Designing a minibinder for a Bacteroidales ABM domain-containing protein

The target is an ABM domain-containing protein from Bacteroidales: MKKIVFPLLLGLILMAGCTHKTQTGQDDTIVIKSDMEDERTGDELKIVAIMTIKPEAIKEILPIFQTLVQGSQEEDGCISYNLHQDISDSTKFVMLEEWKSQAAIDYHNNTEHFKTFKEASKGMIERSEVSILKLVY

The starting minibinder is: QFDFENMSVEELLALFLRLLKENNGDSESAGSFFNMAIKALQKKGLSKKTIQKAQLDFLKALAKARAEEKKSKSSDFFQ

Predicted complex (target, then binder):
Amino acid sequence: MKKIVFPLLLGLILMAGCTHKTQTGQDDTIVIKSDMEDERTGDELKIVAIMTIKPEAIKEILPIFQTLVQGSQEEDGCISYNLHQDISDSTKFVMLEEWKSQAAIDYHNNTEHFKTFKEASKGMIERSEVSILKLVY
Amino acid sequence: QFDFENMSVEELLALFLRLLKENNGDSESAGSFFNMAIKALQKKGLSKKTIQKAQLDFLKALAKARAEEKKSKSSDFFQ
């Protein structure tokens, strides 16, 4: 009989909302898994937003992105929302997002932090491409 | 050099708006101030909601100043 010791779950950190999902499914599995994983409906959507930022605007757009990321991560329908920079092309940024549903995306598009980002970033983004993706496998 | 860490949210916003006005819409200096102001706010131990509201207020002011600067230049050409 193998006894799995529970380390105290005092480390539950509910800071960032949608980026809370960190770990699941190790074999020392705690009987109680994260409730967020058990709540998947199959309606989840991923977004890949690829943006090329004008070189002269990179320094200024980073805190504008930060404000957007922070607000988006607090949305109830946001599963994850994180900005990435290409390691070989410093002008290329990718927002990797996951949403609970299309309704969550629609809500996000009408938030104050999203509308403010669009206004504050005008003229800084040279090119963008957005893909909304459903899980296949 | 300003003591951003001892300035209130209102004082930081007022200073930001003054810098935008004094520099005739030169948003580069104001953008650098915005970065420093946000870092100072994060150090104050304010709630995330309060910091987020301040960040949005600063960004709206910046966006408005940049839009008025571009519109003035575009109006001379396109309008």
């Amino acid at each position: 009989m193998k006894k799995i010791v529970f380390p105290l779950l005092l480390g539950l950190i509910l800071m960032a909302g949608c980026t809370h999902k960190t770990q699941t499914g190790q074999d020392d599995t705690i009987v109680i898994k994260s409730d967020m994983e058990d709540e998947r409906t199959g309606d989840e959507l991923k977004i890949v937003a690829i943006m090329t930022i004008k070189p002269e605007a990179i320094k200024e757009i980073l805190p504008i992105f930060q404000t957007l990321v922070q607000g988006s991560q607090e949305e109830d329908g946001c599963i994850s929302y994180n900005l990435h920079q290409d390691i070989s092309d410093s002008t290329k940024f990718v927002m990797l997002e996951e949403w609970k549903s299309q309704a969550a995306i629609d809500y996000h598009n009408n938030t104050e932090h999203f509308k403010t980002f669009k206004e504050a970033s005008k003229g800084m983004i040279e090119r963008s491409e957005v893909s909304i993706l459903k899980l296949v496998y | 050099q300003f003591d951003f860490e001892n300035m209130s949210v209102e004082e930081l916003l007022a200073l930001f708006l003054r810098l935008l006005k004094e520099n005739n819409g030169d948003s580069e200096s104001a953008g650098s101030f915005f970065n420093m102001a946000i870092k100072a706010l994060q150090k104050k131990g304010l709630s995330k909601k309060t910091i987020q509201k301040a960040q949005l207020d600063f960004l709206k002011a910046l966006a408005k100043a940049r839009a008025e600067e571009k519109k003035s230049k575009s109006s001379d050409f396109f309008q």

Every structure and binding outcome here is a computer prediction, not a laboratory measurement.

Problem: The binder's Gly31, in helix 2, makes no lasting contact with the target. Judge the Gly31→Ile variant: does predicted binding drop?

Solution: No, it climbs sharply, and this variant becomes the incumbent, the design that further substitutions build on. Ile31 rests against the target's Glu60 and Pro63. A branched hydrocarbon probably fills space that glycine leaves empty, and it may also steady the helix.

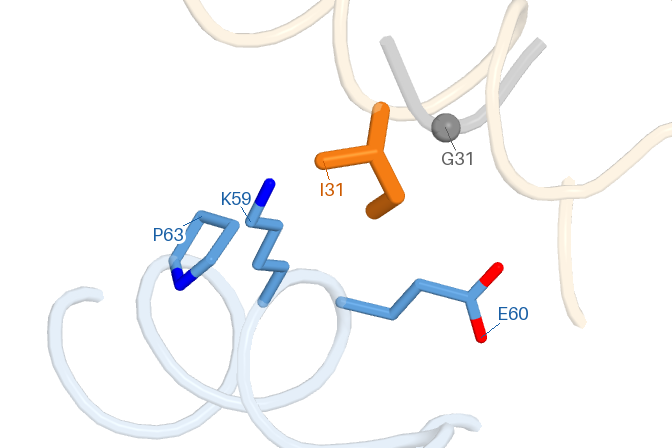
Gly31→Ile, with the old residue in gray, the new one in orange, and the target's Lys59, Glu60 and Pro63 in blue. Only one of the repeated predictions is pictured each time, with dashes for its possible hydrogen bonds; the text counts only contacts that most of the models share.

Problem: In binder helix 3, Lys48 grazes the target's Glu74, while Lys60 lies against the target's Glu112 in a salt bridge. Would Lys48→Phe with Lys60→Tyr be a gain or a loss for predicted binding?

Solution: A large loss, so the incumbent stays. Phe48 meets the target's Gln70 and Glu74, but Tyr60 only brushes its Thr116. The binder's Leu59 and Ala63 also lose their packing against target Thr116 and Glu119, respectively. The missing salt bridge is a plausible cause, though either substitution could contribute.

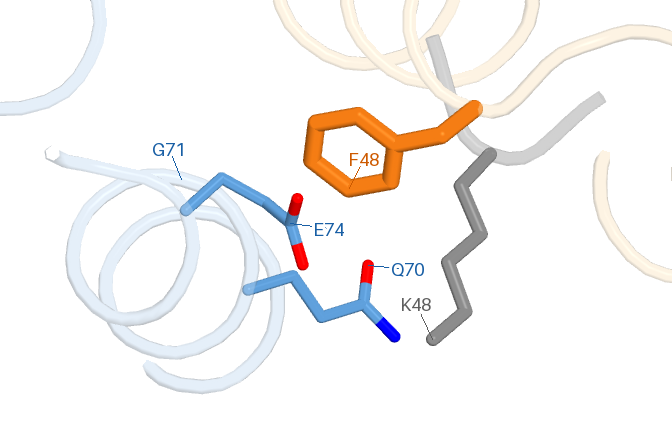
Lys48→Phe beside the target's Gln70, Gly71 and Glu74.

Problem: Leu56, in binder helix 3, nestles among the target's Thr67, Glu112, His113 and Thr116. Is there any predicted binding penalty from Leu56→Tyr?

Solution: Yes, a penalty, and leucine is kept. Tyr56 touches the same residues, while the binder's Gln52 switches its hydrogen bond from the target's Thr67 backbone to Glu74. That suggests the larger ring nudges the helix away from a better fit.

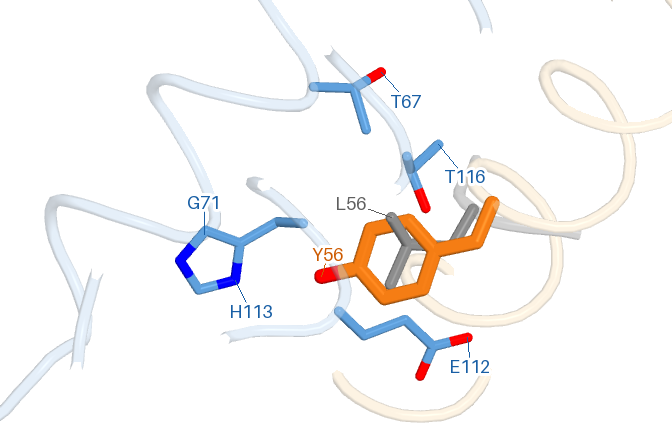
Leu56→Tyr among the target's Thr67, Glu112, His113 and Thr116.

Problem: Phe34, in binder helix 2, leans on the target's Pro63, and binder Lys48 just reaches target Glu74. What happens to modelled binding if we go with Phe34→Leu and Lys48→Tyr?

Solution: It gets much weaker, and the incumbent stands. The variant cannot be placed reliably on the target, so its contacts are unknown. Aromatic rings stack well on proline, which may make Phe34 hard to replace, but this pair does not isolate that effect.

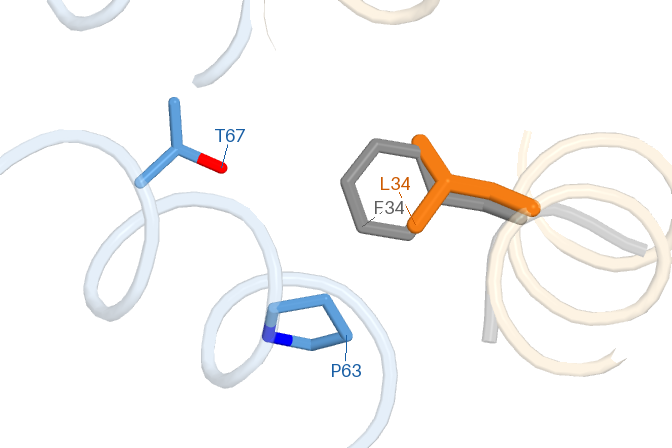
Phe34→Leu with the target's Pro63 and Thr67.

Problem: In binder helix 3, Gln55 touches the target's Thr67 and hydrogen bonds to its Gln70, while Ala63 sits against target Glu119. Judge the variant with Gln55→Arg and Ala63→Ile: does computed binding drop?

Solution: No, it climbs, and both substitutions enter the incumbent. Arg55 stays on Thr67 without the hydrogen bond, Ile63 spans the target's Glu119 and Ala120, and binder Gln52 gains contact with Gln70. Isoleucine's extra nonpolar surface may help, although the credit could also belong to arginine.

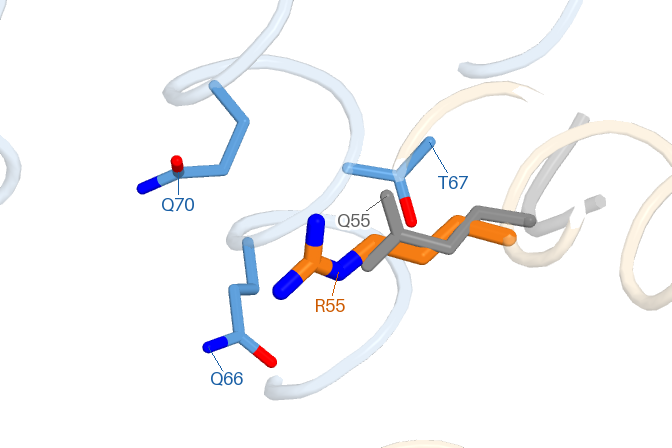
Gln55→Arg alongside the target's Gln66, Thr67 and Gln70.

Problem: Lys53, in binder helix 3, has no regular partner on the target. Would Lys53→Gln be a gain or a loss for predicted binding?

Solution: Neither one, so Lys53 remains. Gln53 skims the target's Glu112, probably too lightly to matter.

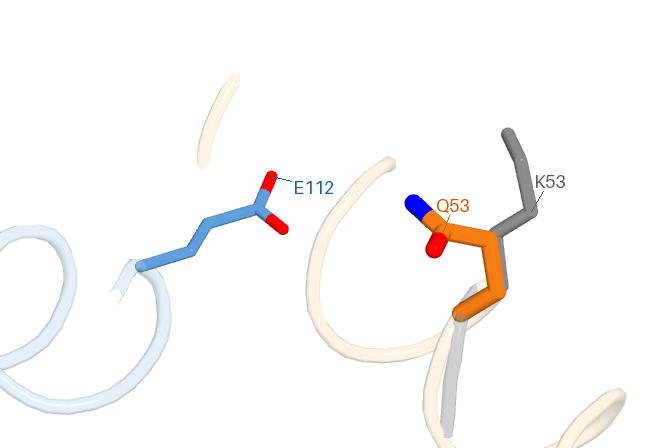
Lys53→Gln near the target's Glu112.

Problem: Lys43, in binder helix 2, lies away from the interface. Is any binding penalty expected from Lys43→Arg?

Solution: None, and no bonus either, leaving the incumbent as it is. Arginine also finds no lasting target contact, and exchanging one positive side chain for another here presumably changes little.

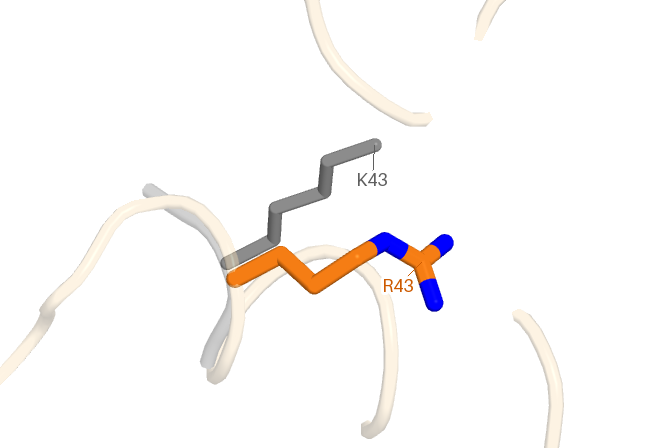
Lys43→Arg, with no target residue close enough to draw.

Problem: Leu59, in binder helix 3, tucks against the target's Ile64, Thr67 and Thr116. What happens to predicted binding with Leu59→Arg?

Solution: It becomes far weaker, and leucine stays. No dependable bound arrangement emerges. The target's isoleucine and threonine methyl groups offer a largely nonpolar seat, where a long, charged side chain would probably be both crowded and costly to strip of water.

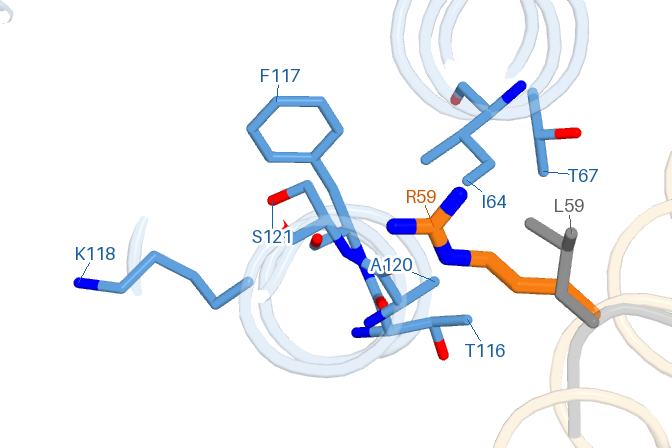
Leu59→Arg laid onto the incumbent's pose, with target residues including Ile64, Thr67, Thr116 and Ala120.

Problem: In binder helix 3, Gln52 hydrogen bonds to the target's Thr67 backbone and touches its Gln70, while Phe77 has no consistent target contact. Judge Gln52→Leu with Phe77→Glu: does modelled binding drop?

Solution: No, it holds about steady, and the incumbent is retained. Leu52 settles on the target's Gly71, and Glu77 stays unengaged. The binder's Arg55 now lies against target Gln66 and hydrogen bonds to both it and Gln70, which may offset the lost backbone bond.

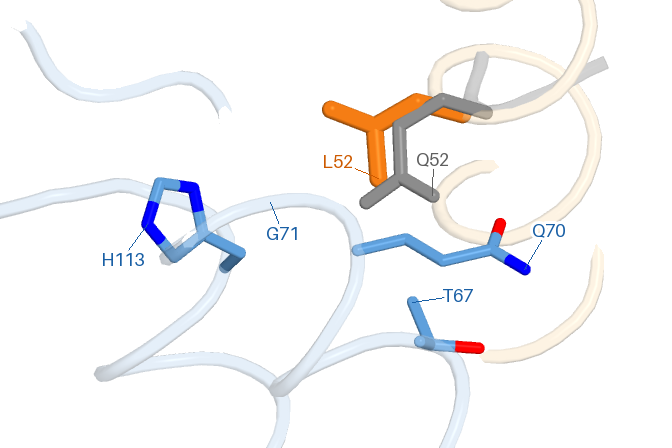
Gln52→Leu with the target's Thr67, Gln70, Gly71 and His113.

Problem: The binder's Arg55 and Leu59 both touch the target's Thr67, and Leu59 also meets its Ile64 and Thr116. Would Arg55→Met with Leu59→Phe be a gain or a loss for computed binding?

Solution: A heavy loss, and neither is kept. The binder's position on the target becomes uncertain. Phenylalanine may be too bulky for leucine's seat despite being nonpolar, but removing the arginine could matter too.

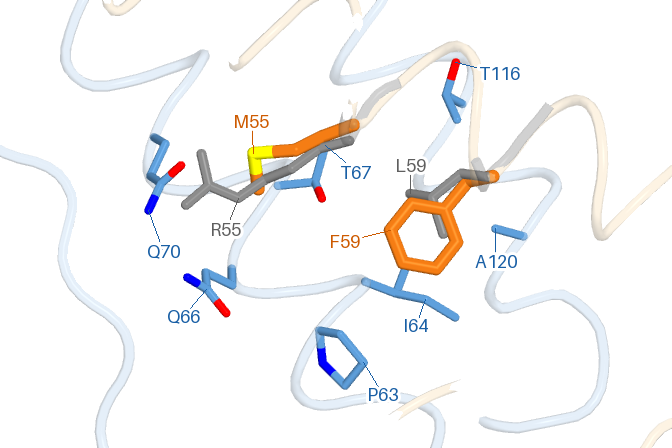
Arg55→Met and Leu59→Phe, with target residues including Ile64, Gln66, Thr67 and Thr116.

Problem: Neither Asn24, in a binder loop, nor Asp76, near the end of helix 3, holds on to the target. Is there any predicted binding penalty from Asn24→Gly and Asp76→Gly?

Solution: No real penalty and no bonus, so the incumbent carries on. Both glycines remain out of steady contact, and any added flexibility seems tolerable this far from the interface.

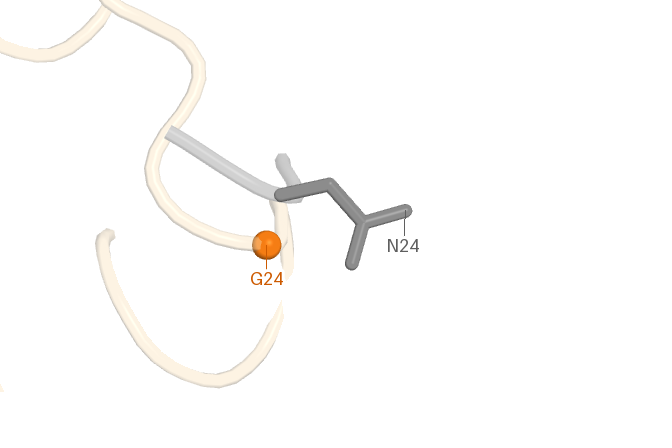
Asn24→Gly, with no target residue near enough to show.

Problem: The binder's Gln52 engages the target's Thr67 backbone and Gln70, and binder Ile63 covers target Glu119 and Ala120. What happens to predicted binding if we go with Gln52→Asp and Ile63→Val?

Solution: It gets weaker, and the variant is set aside. Asp52 touches the target's Gln70 and Glu74 without making the backbone bond, while Val63 keeps isoleucine's partners. New hydrogen bonds link binder Lys48 to target Gln70 and binder Arg55 to target Gln66. Repulsion between the negative Asp52 and Glu74 may outweigh these, and valine's smaller surface could add to the cost.

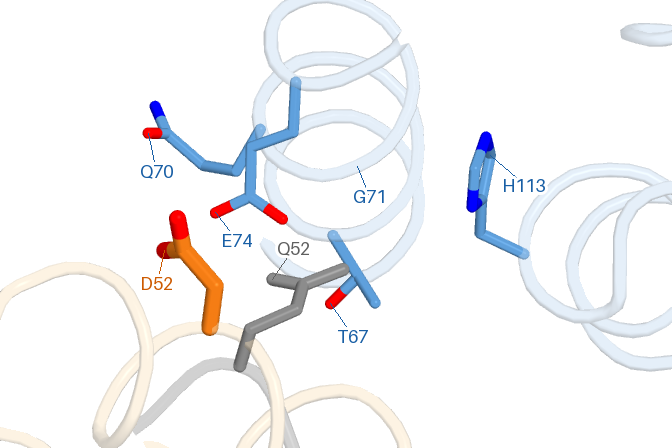
Gln52→Asp with target residues including Thr67, Gln70 and Glu74.

Problem: Ser27, in binder helix 2, hydrogen bonds to the target's Glu60, and binder Leu56 sits among target Thr67, Glu112, His113 and Thr116. Judge Ser27→Lys with Leu56→Asn: does predicted binding drop?

Solution: Yes, it drops steeply, and the incumbent holds. Lys27 forms a salt bridge with Glu60 and binder Arg55 reaches target Gln66, but Asn56 retains only Glu112. Losing leucine's broad nonpolar packing probably costs more than the new charge pair returns.

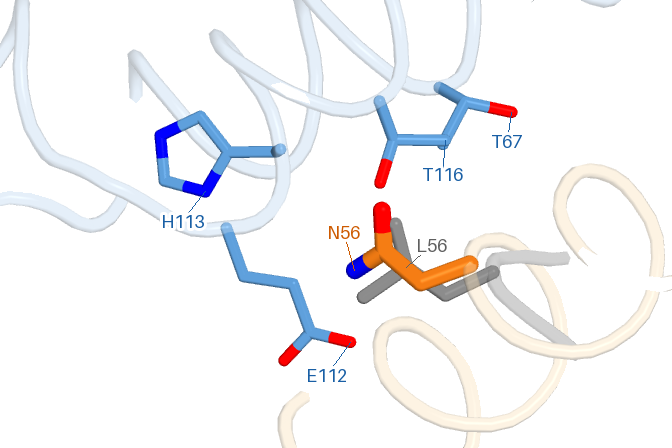
Leu56→Asn among the target's Thr67, Glu112, His113 and Thr116.

Problem: Asp26 sits in a binder loop without a stable target contact. Would Asp26→Ser be a gain or a loss for modelled binding?

Solution: Neither one, and aspartate stays. Serine is just as uninvolved, suggesting that this negative charge matters little to the interface.

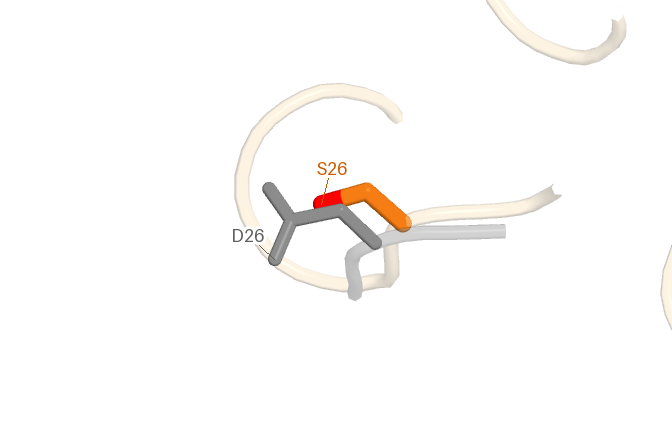
Asp26→Ser, with no target residue within drawing range.

Problem: In binder helix 3, Ile63 rests on the target's Glu119 and Ala120, and Arg66 hydrogen bonds to that alanine's backbone. Is any binding penalty predicted for Ile63→Lys with Arg66→Leu?

Solution: Yes, a severe one, so both are discarded. The modelled complex is too uncertain to reveal contacts. The pair puts a charge where a nonpolar group fits and removes a side chain that donates hydrogen bonds, and either change might be responsible.

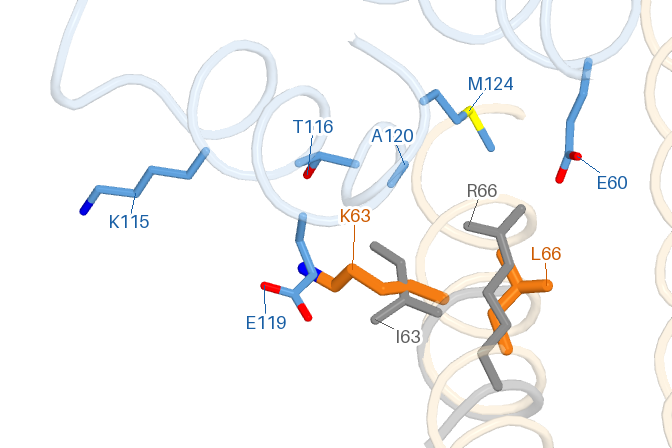
Ile63→Lys and Arg66→Leu laid onto the incumbent's pose, with target residues including Glu119, Ala120 and Met124.

Problem: Asn35, in binder helix 2, brushes the target's Pro63, while binder Gln52 contacts the target's Thr67 backbone and Gln70. What happens to computed binding with Asn35→Gln and Gln52→Lys?

Solution: It weakens greatly, and the incumbent is unchanged. With no trustworthy placement of the binder, contacts cannot explain the result. Lysine may fit poorly in glutamine's place, but its effect is not separated from that of Gln35.

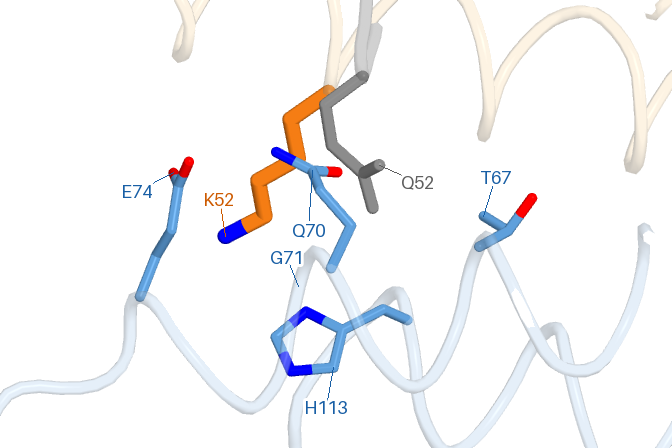
Gln52→Lys with target residues including Thr67, Gln70, Glu74 and His113.

Problem: The binder's Ser27 hydrogen bonds to target Glu60, and its Ile63 lies across target Glu119 and Ala120. Judge Ser27→Thr with Ile63→Arg: does predicted binding drop?

Solution: Yes, by a wide margin, and neither goes forward. Thr27 touches Glu60 without the hydrogen bond. Arg63 keeps Glu119, though with no salt bridge, and loses Ala120. Both losses could contribute, and the result is consistent with binder position 63 preferring a nonpolar side chain.

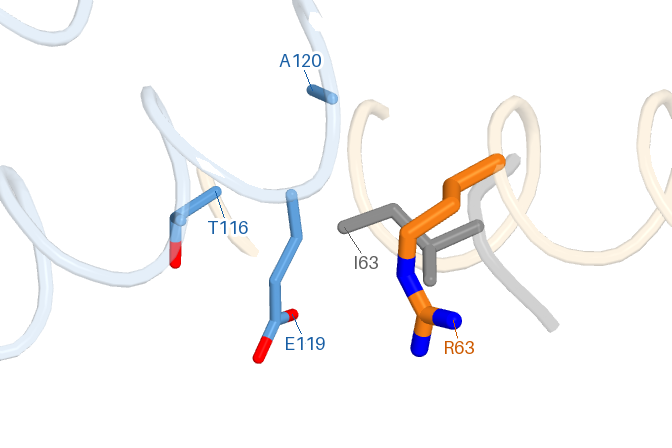
Ile63→Arg beside the target's Thr116, Glu119 and Ala120.

Problem: The binder's Asn35 makes only glancing contact with target Pro63, as does its helix 3 residue Leu62 with target Glu60. Would Asn35→Trp with Leu62→Lys be a gain or a loss for predicted binding?

Solution: A gain, making this the new incumbent. Trp35 spreads over the target's Leu62, Pro63 and Gln66, and Lys62 forms a salt bridge with Glu60. Binder Arg55 gains a hydrogen bond to target Gln66 and contact with Gln70. Meanwhile, binder Ile31 trades target Pro63 for Lys59, and binder Ser27 loses its bond to Glu60. The broad ring and the matched charge both plausibly help, though neither is tested alone.

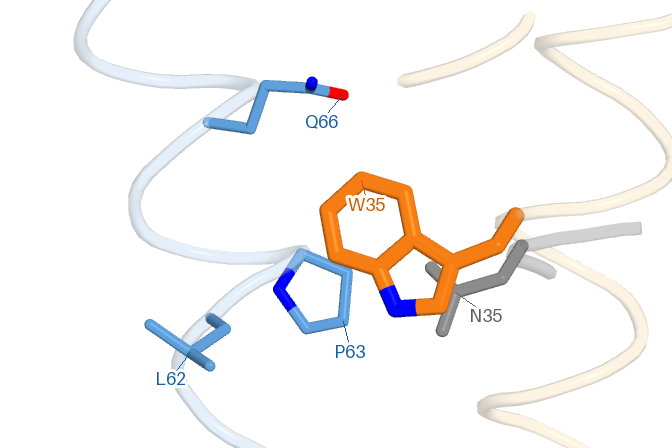
Asn35→Trp with the target's Leu62, Pro63 and Gln66.

That variant is the best overall. It carries Gly31→Ile, Asn35→Trp, Gln55→Arg, Leu62→Lys and Ala63→Ile, has a confidently modelled interface, and is predicted to bind far better than the starting design.

Its sequence is: QFDFENMSVEELLALFLRLLKENNGDSESAISFFWMAIKALQKKGLSKKTIQKARLDFLKAKIKARAEEKKSKSSDFFQ

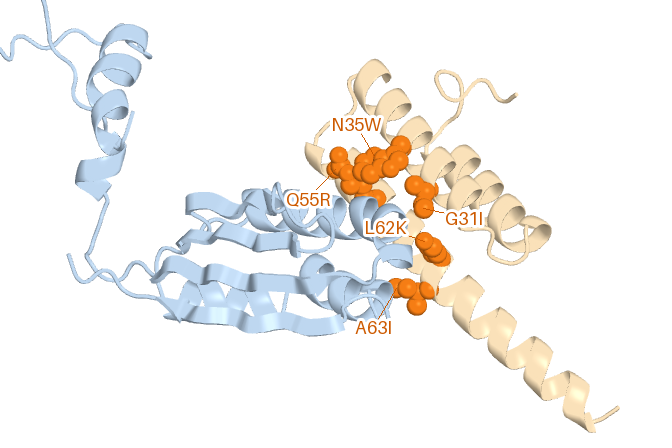
The final complex, with the target in pale blue, the binder in pale orange, and side chains that differ from the start as orange spheres.

Against this target, the predictions favor a nonpolar stripe along binder helix 3. Leu56 and Leu59 cover the target surface around Ile64, Thr67 and Thr116, and binder Ile63 extends the stripe to target Glu119 and Ala120. On helix 2, they favor substantial hydrophobic side chains: Ile31 against the target's Lys59 and Glu60, and aromatic Phe34 and Trp35 around its Pro63.

Polar partners surround this core in the best model. The binder's Lys48, Lys60 and Lys62 pair with the target's Glu74, Glu112 and Glu60, respectively. Binder Gln52 and Arg66 hydrogen bond to the target's backbone, and binder Arg55 to its Gln66, although leucine also appears tolerable at position 52.

The clearest things to avoid in the binder are arginine at 59 and tyrosine at 56, each of which weakens predicted binding on its own. Paired substitutions argue more tentatively against asparagine at 56, phenylalanine at 59, positive charge at 63, either charge at 52, aromatic rings at 48, and giving up Phe34, Lys60 or Arg66. The substitutions tried away from the interface make little predicted difference.